The site on this SpoVT-AbrB domain-containing protein posed a mixed chemical problem. A loop rich in lysine and arginine ran beside nonpolar side chains and exposed backbone, so a binder had to complement positive charge, cover greasy surface and satisfy peptide groups within one small area. The structures and changes in binding described here were all computed, and none was measured.

Target sequence: MKIEINKKYCNEKGYFYLPAVWREEFSLQSGQAVQFLVDGENIMISKNQNKPKKRIIGKRGMLTIPHHIRMKLNHKLYRIFILQMEEKILLTPIL

The starting design, an 84-residue minibinder: SKRRRQINFIRLALSNIKITDPKISENIAKALVDGVKGGIDSSEEMYNVLLKAIKKEGVKLPDSITKHDLYDIAEQAIPEVLND

Predicted starting complex, target first:
């Protein structure tokens, strides 16, 4: 199931908040690590699987996009989707 | 407390640049928290606060640590503290 959350990711800000319901569903408490995969113009976010660089979830579910990715992105706004079955978060550009 | 949680979050982020000594990590994290609470809200200014704090502690970063890695810490600190 693919669910769009009611907020957009703004690349000028560099972060967004993952709602608590999805943090609980995916077992992503504060202090847990995530990893980022760039796939074309999309960004896929999942639990860290021993990747060398770790991105820590902030207290209220804050996720920051790695600076090296932010600098290469061509779009200002992204839709945020929950891929419930894959336990992943997908960012897709708004054209 | 909010301050302790903010400091602890930044200390976790500092481990990505190999700053793991508890006293050094604590001092640098406090400097970043205080910078945001003092009104710094730009990545460049926080990056400079981070560099100054690292230098003050006498830390030598491994060559593998990039400017992007430092900006990542600065950019995580701002919203974590500012938006409590």
């Amino acid at each position: 199931m693919k669910i769009e959350i009611n907020k957009k990711y703004c690349n000028e800000k560099g972060y967004f908040y993952l709602p608590a319901v999805w943090r609980e569903e995916f077992s992503l408490q504060s202090g847990q690590a995530v990893q980022f995969l760039v796939d074309g113009e999309n960004i896929m976010i999942s639990k860290n699987q021993n990747k060398p660089k770790k991105r820590i979830i902030g207290k209220r579910g804050m996720l920051t996009i790695p600076h090296h990715i932010r600098m290469k992105l061509n779009h200002k706004l992204y839709r945020i989707f929950i891929l419930q079955m894959e336990e992943k978060i997908l960012l897709t550009p708004i054209l | 407390s909010k301050r302790r949680r903010q400091i602890n979050f930044i200390r976790l982020a500092l481990s990505n640049i190999k700053i793991t000594d508890p006293k050094i990590s604590e001092n640098i994290a406090k400097a970043l928290v205080d910078g945001v609470k003092g009104g710094i809200d730009s990545s460049e200014e926080m990056y400079n606060v981070l560099l100054k704090a690292i230098k003050k502690e006498g830390v030598k970063l491994p060559d593998s640590i990039t400017k992007h890695d430092l900006y990542d810490i600065a950019e995580q600190a701002i919203p974590e503290v500012l938006n409590d």

The binder met the site with two helices. From helix 1, F9 and L12 lay against target I56. From helix 4, D69, D72 and E75 formed salt bridges with target K53, R55 and R70, while P79 rested on target Y15 and M62. Each candidate was compared with the baseline, the best design up to that point, and its mutations were kept only if it did better.

## Candidate 1

Under F9Y, E45A and Q76F, predicted binding to the target was far worse. Binder F9 had covered target I56, G58 and M62, Q76 had touched target R55 and T64, and E45 had no lasting contact. The candidate could not be placed reliably, leaving the responsible mutation unknown.

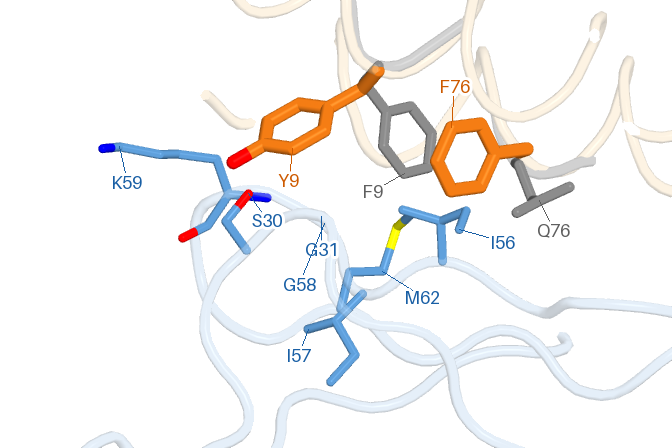
F9Y and Q76F near target I56, G58 and M62, with the candidate laid onto the earlier pose, old side chains gray, new ones orange and target residues blue. These views use one predicted model apiece and draw its polar contacts as dashes; the text goes by what most predictions agree on, which may be fewer bonds.

## Candidate 2

N8D, A13L and I73V were unfavorable in the prediction, by a wide margin. None of these binder positions had touched the target steadily, and no dependable complex emerged, so contacts did not explain the loss.

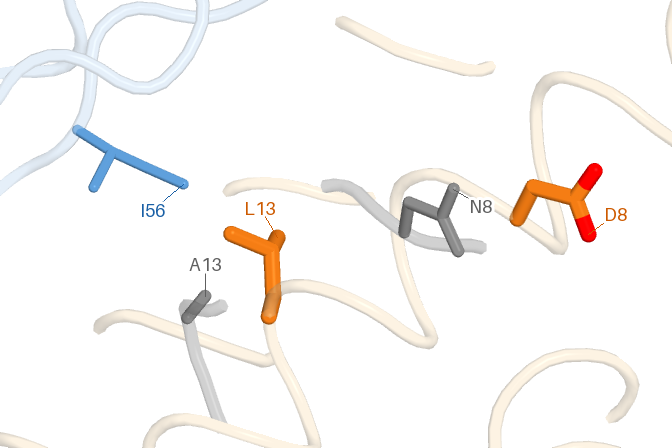
A13L and N8D, with target I56.

## Candidate 3

Adding K18G, S42T and E75D was expected to make binding weaker. Only binder E75 had a steady partner, target R70. Aspartate keeps the charge but shortens the reach, which may have mattered, although the pose was uncertain and two binder loops had also changed.

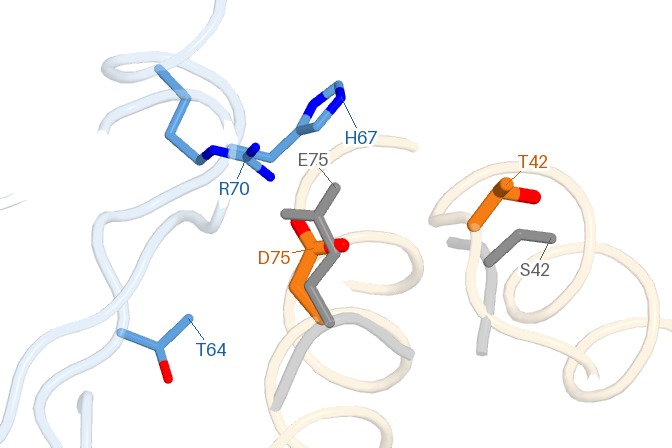
E75D and S42T, with target T64, H67 and R70.

## Candidate 4

The computed verdict on F9Y, A13Q and I24T was an improvement, and they entered the baseline. Binder Y9 kept the ring's contacts with target I56, G58 and M62 and added a hydrogen bond to the I56 backbone. Binder Q13 reached that same isoleucine, which alanine had not, while T24 stayed clear of the target. Fuller engagement of I56 plausibly helped, though no mutation could be credited alone.

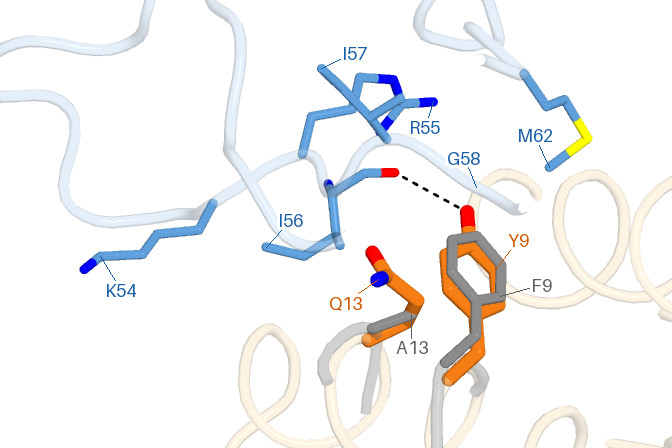
F9Y and A13Q beside target I56, G58 and M62.

## Candidate 5

For predicted binding, I17L, D41S and K60E were beneficial, and all were carried forward. None of these binder positions made steady target contact before or after. Binder Q13, however, gained hydrogen bonds to the backbone of target K54 and I56, suggesting an indirect adjustment of helix 1.

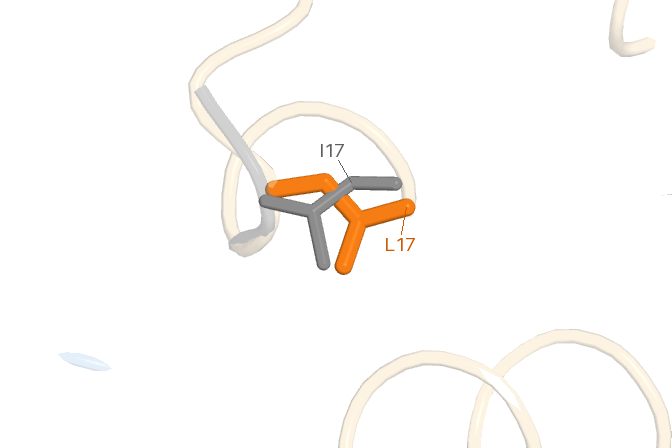
I17L, with no target residue near enough to be drawn.

## Candidate 6

Under L12I and E75D, modelled binding was worse. Binder I12 still touched target I56, and D75 still paired with target R70. Elsewhere, binder Q13 lost its backbone hydrogen bonds and D72 no longer packed against target R55. Conservative replacements had apparently preserved their own contacts while disturbing others.

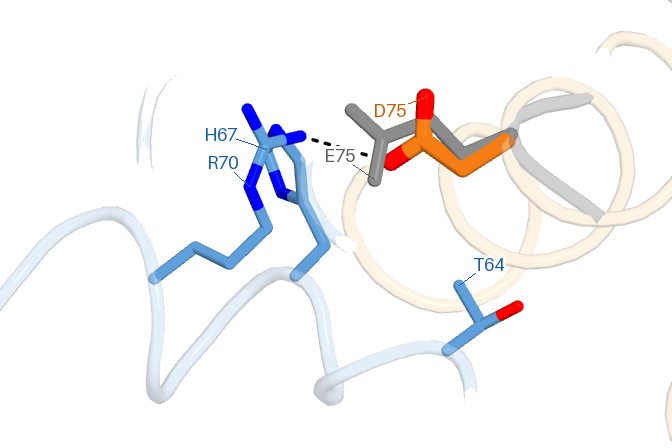
E75D, with target T64, H67 and R70.

## Candidate 7

Q13Y, H68N and P79Y proved strongly unfavorable in the model, and no trustworthy pose was found. Binder Q13 had bonded to the target backbone, H68 to target H67, and P79 had fitted against target Y15 and M62. Either tyrosine might have crowded a place occupied by something smaller.

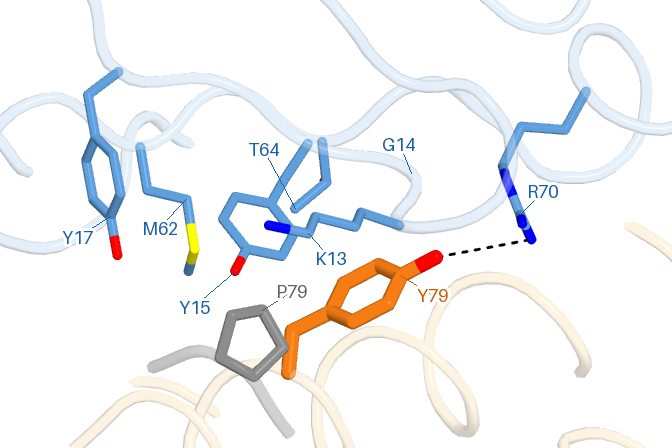
P79Y near target Y15, Y17 and M62.

## Candidate 8

Adding D69L, E80V and D84Q was predicted to make binding much weaker. Binder D69 had paired with target K53, while E80 and D84 had engaged the backbone and charge of target K59, respectively. No reliable pose remained, but removing carboxylates opposite a basic loop was a likely cause.

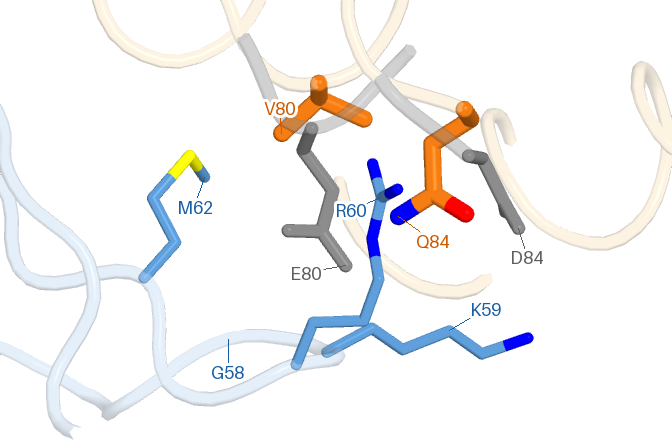
E80V and D84Q near target G58, K59 and R60.

## Candidate 9

In summary, E75L, Q76N and N83Q were a large predicted setback. Leucine could not reproduce binder E75's salt bridge to target R70. The other mutations altered the length of binder amides that had touched target T64 and hydrogen-bonded to target Y15 and Y17. With the placement unresolved, these effects could not be separated.

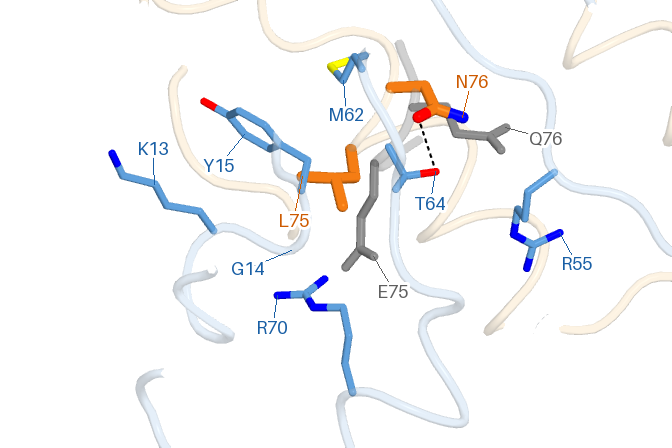
E75L and Q76N near target R55, T64 and R70.

## Candidate 10

For computed binding, Y9F and Y71Q were very harmful. They removed the binder hydroxyl available to the target I56 backbone and the ring that had lain on target H67. Either loss could have mattered, and the model offered no firm pose to distinguish them.

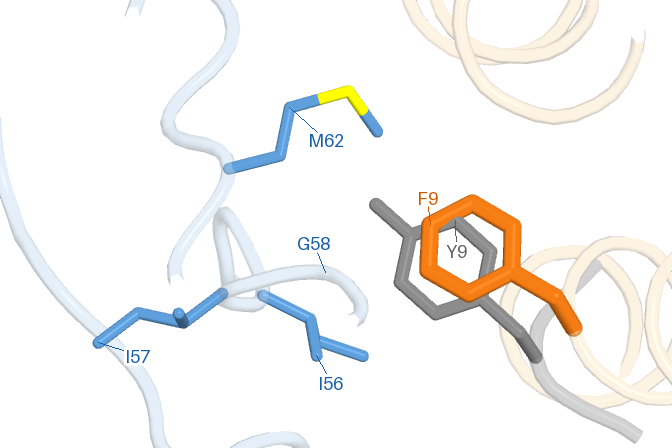
Y9F beside target I56, G58 and M62.

## Candidate 11

Under R5Q, N16L and D72E, predicted binding was far worse, with no settled placement. Removing binder R5 should have eased repulsion from target K59. However, leucine lacked the amide with which binder N16 had met the target K54 backbone, and lengthening binder D72 may have spoiled its fit to both target R55 and the H67 backbone.

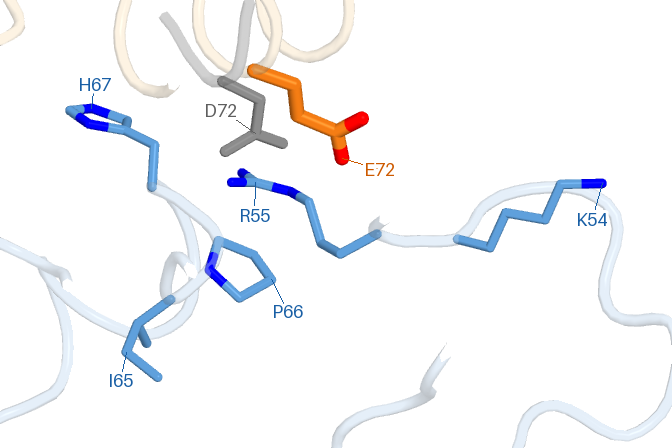
D72E near target R55, P66 and H67.

## Candidate 12

L12I and Q76F were favorable in the prediction and joined the baseline. Binder F76 left glutamine's contact with target T64 and lay on G58 and M62, where a glycine leaves room for a ring to approach the backbone. Binder I12 touched target K54 as well as I56. Binder Y9 gave up M62 and its bond to I56, bonding instead to the backbone of target S30 and G31, while Q13 lost its bond to K54.

Both mutations had appeared in losing candidates, so their value seemed to depend on the accompanying changes.

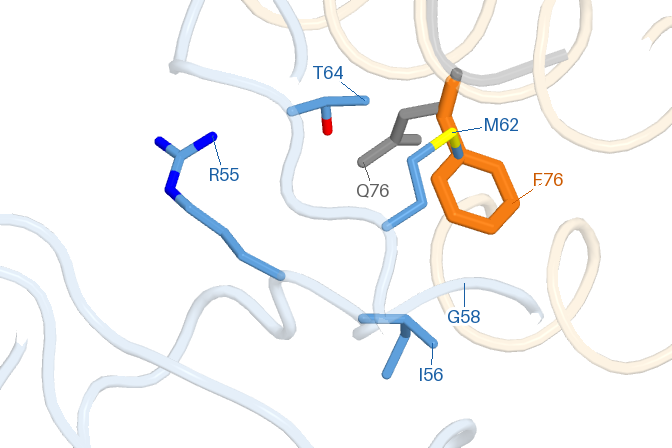
Q76F among target G58, M62 and T64.

## Candidate 13

Adding Y9W, D69N and E80I was expected to weaken binding greatly. Tryptophan replaced binder Y9's hydroxyl with a larger ring system, and the other mutations neutralized acids facing target K53 and K59. Crowding and lost attraction were both plausible, but the pose was too doubtful to decide.

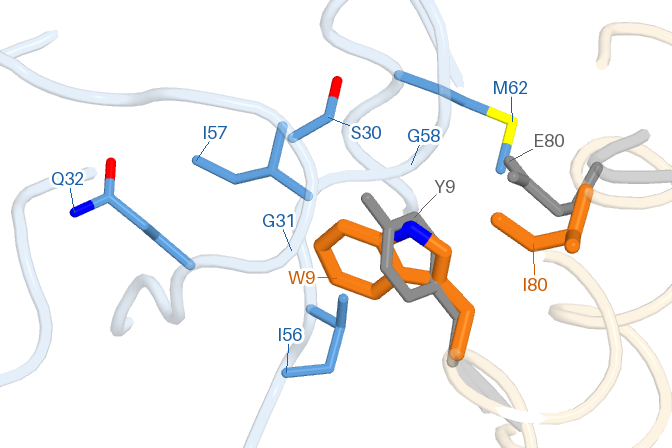
Y9W and E80I near target S30, G31, I56 and G58, with the candidate laid onto the earlier pose.

## Candidate 14

H68Q, F76L and D84W amounted to a severe computed setback, without a credible complex. The binder gave up a histidine that had met target H67 and H68, the ring over target G58 and M62, and a salt bridge to target K59. Any of these could have contributed.

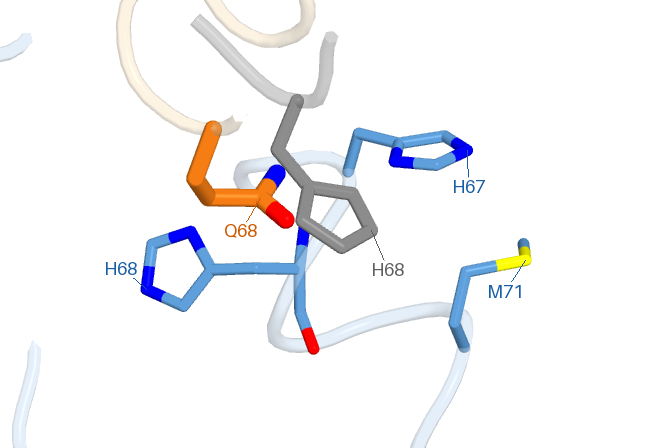
Binder H68Q beside target H67, H68 and M71.

## Candidate 15

For modelled binding, Y9F, Q13A and F76Q were highly harmful. These reversions took binder position 9 away from the target S30 and G31 backbone, ended position 13's contact with target I56, and returned position 76 to target T64. Although F9 regained target M62, the result supported the joint value of the replaced residues.

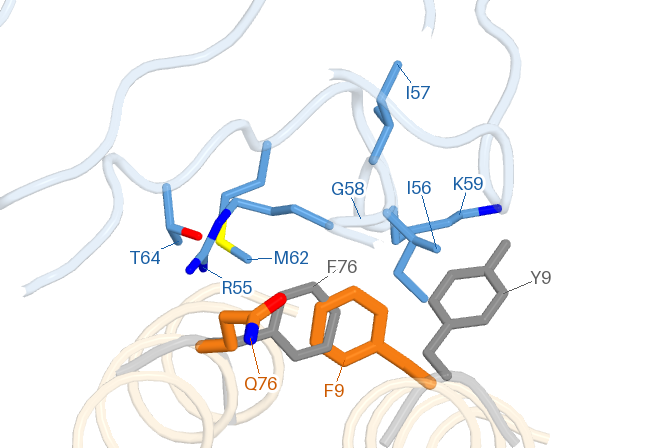
Y9F and F76Q, with target I56, G58, M62 and T64.

## Candidate 16

Under H68F, F76I and P79V, binding was predicted to be much worse. Phenylalanine could not supply binder H68's hydrogen bond to target H67, and branched side chains replaced both binder rings on target M62. The pose was unreliable, but nonpolar character alone appeared insufficient.

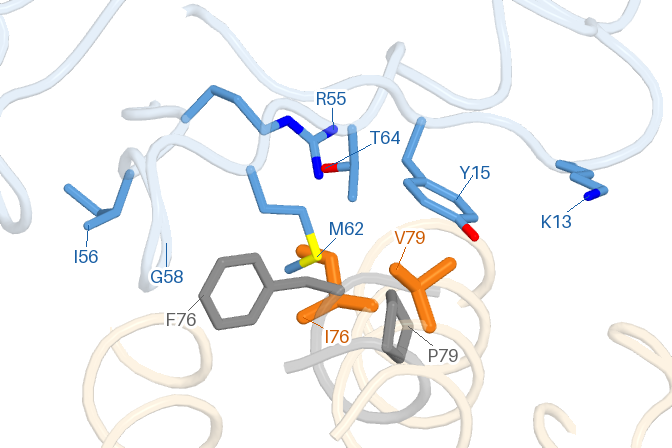
P79V and F76I near target Y15, G58 and M62.

## Candidate 17

Y9Q and F76Y were sharply unfavorable in the model. Binder Q9 turned to target K59, abandoning S30, G31, I56 and G58, and binder Y76 kept target M62 but lost G58. Binder Q13 also left target I56. New contacts at target K53 evidently did not repay the uncovering of this central patch.

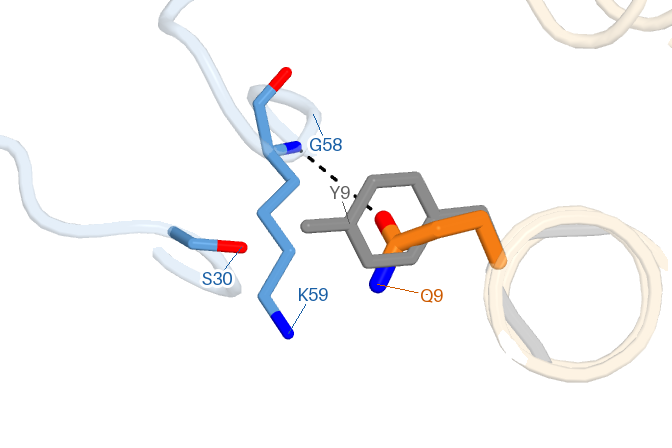
Y9Q with target S30, G58 and K59, the old binder laid onto the new pose.

## Candidate 18

Adding I12E, E75D and F76Q was predicted to make binding weaker. Binder E12 retained target I56 but lost K54, despite its complementary charge, and D75 kept its salt bridge to target R70. Binder Q76 returned to target T64, and Y9 resumed its earlier contacts with target M62 and the I56 backbone, suggesting that F76 had been steering it toward S30.

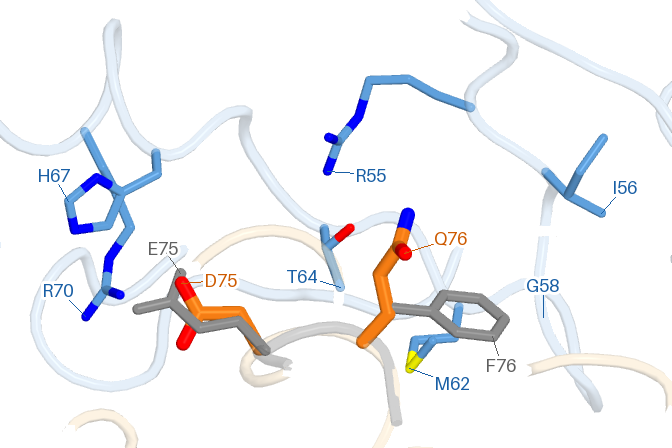
F76Q and E75D, with target G58, M62, T64 and R70.

## What the target wanted

Candidate 12 was the best design overall, with a confidently modelled interface and far better predicted binding than the start. It carried F9Y, L12I, A13Q, I17L, I24T, D41S, K60E and Q76F.

Final sequence: SKRRRQINYIRIQLSNLKITDPKTSENIAKALVDGVKGGISSSEEMYNVLLKAIKKEGVELPDSITKHDLYDIAEFAIPEVLND

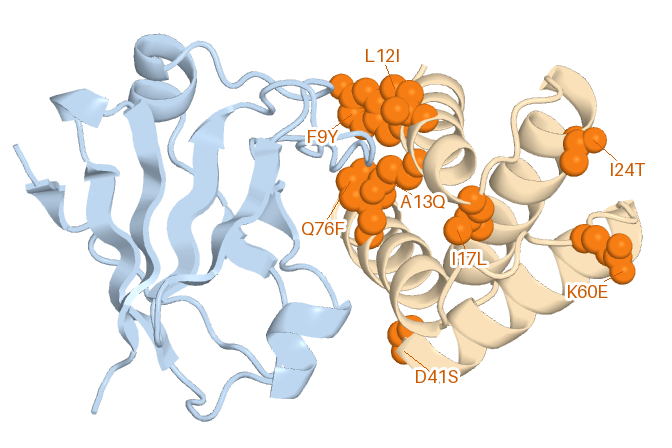
The final complex, with the target pale blue, the binder pale orange and side chains differing from the start as orange spheres.

The predictions favored close cover of target I56, G58 and M62. On the binder, that meant tyrosine at 9, offering both a ring and a backbone-binding hydroxyl, phenylalanine at 76, isoleucine and glutamine at 12 and 13, and a compact proline at 79.

Around this center, they favored keeping binder acids at 69, 72, 75, 80 and 84 opposite the target's basic residues. Asparagines at 16 and 83 supplied hydrogen bonds, and binder H68 and Y71 met target H67.

Candidates that neutralized those acids, changed their reach or replaced the interface rings of the final design all fared worse. Because mutations always came in groups, these were warnings about combinations, and no single residue was shown to be indispensable.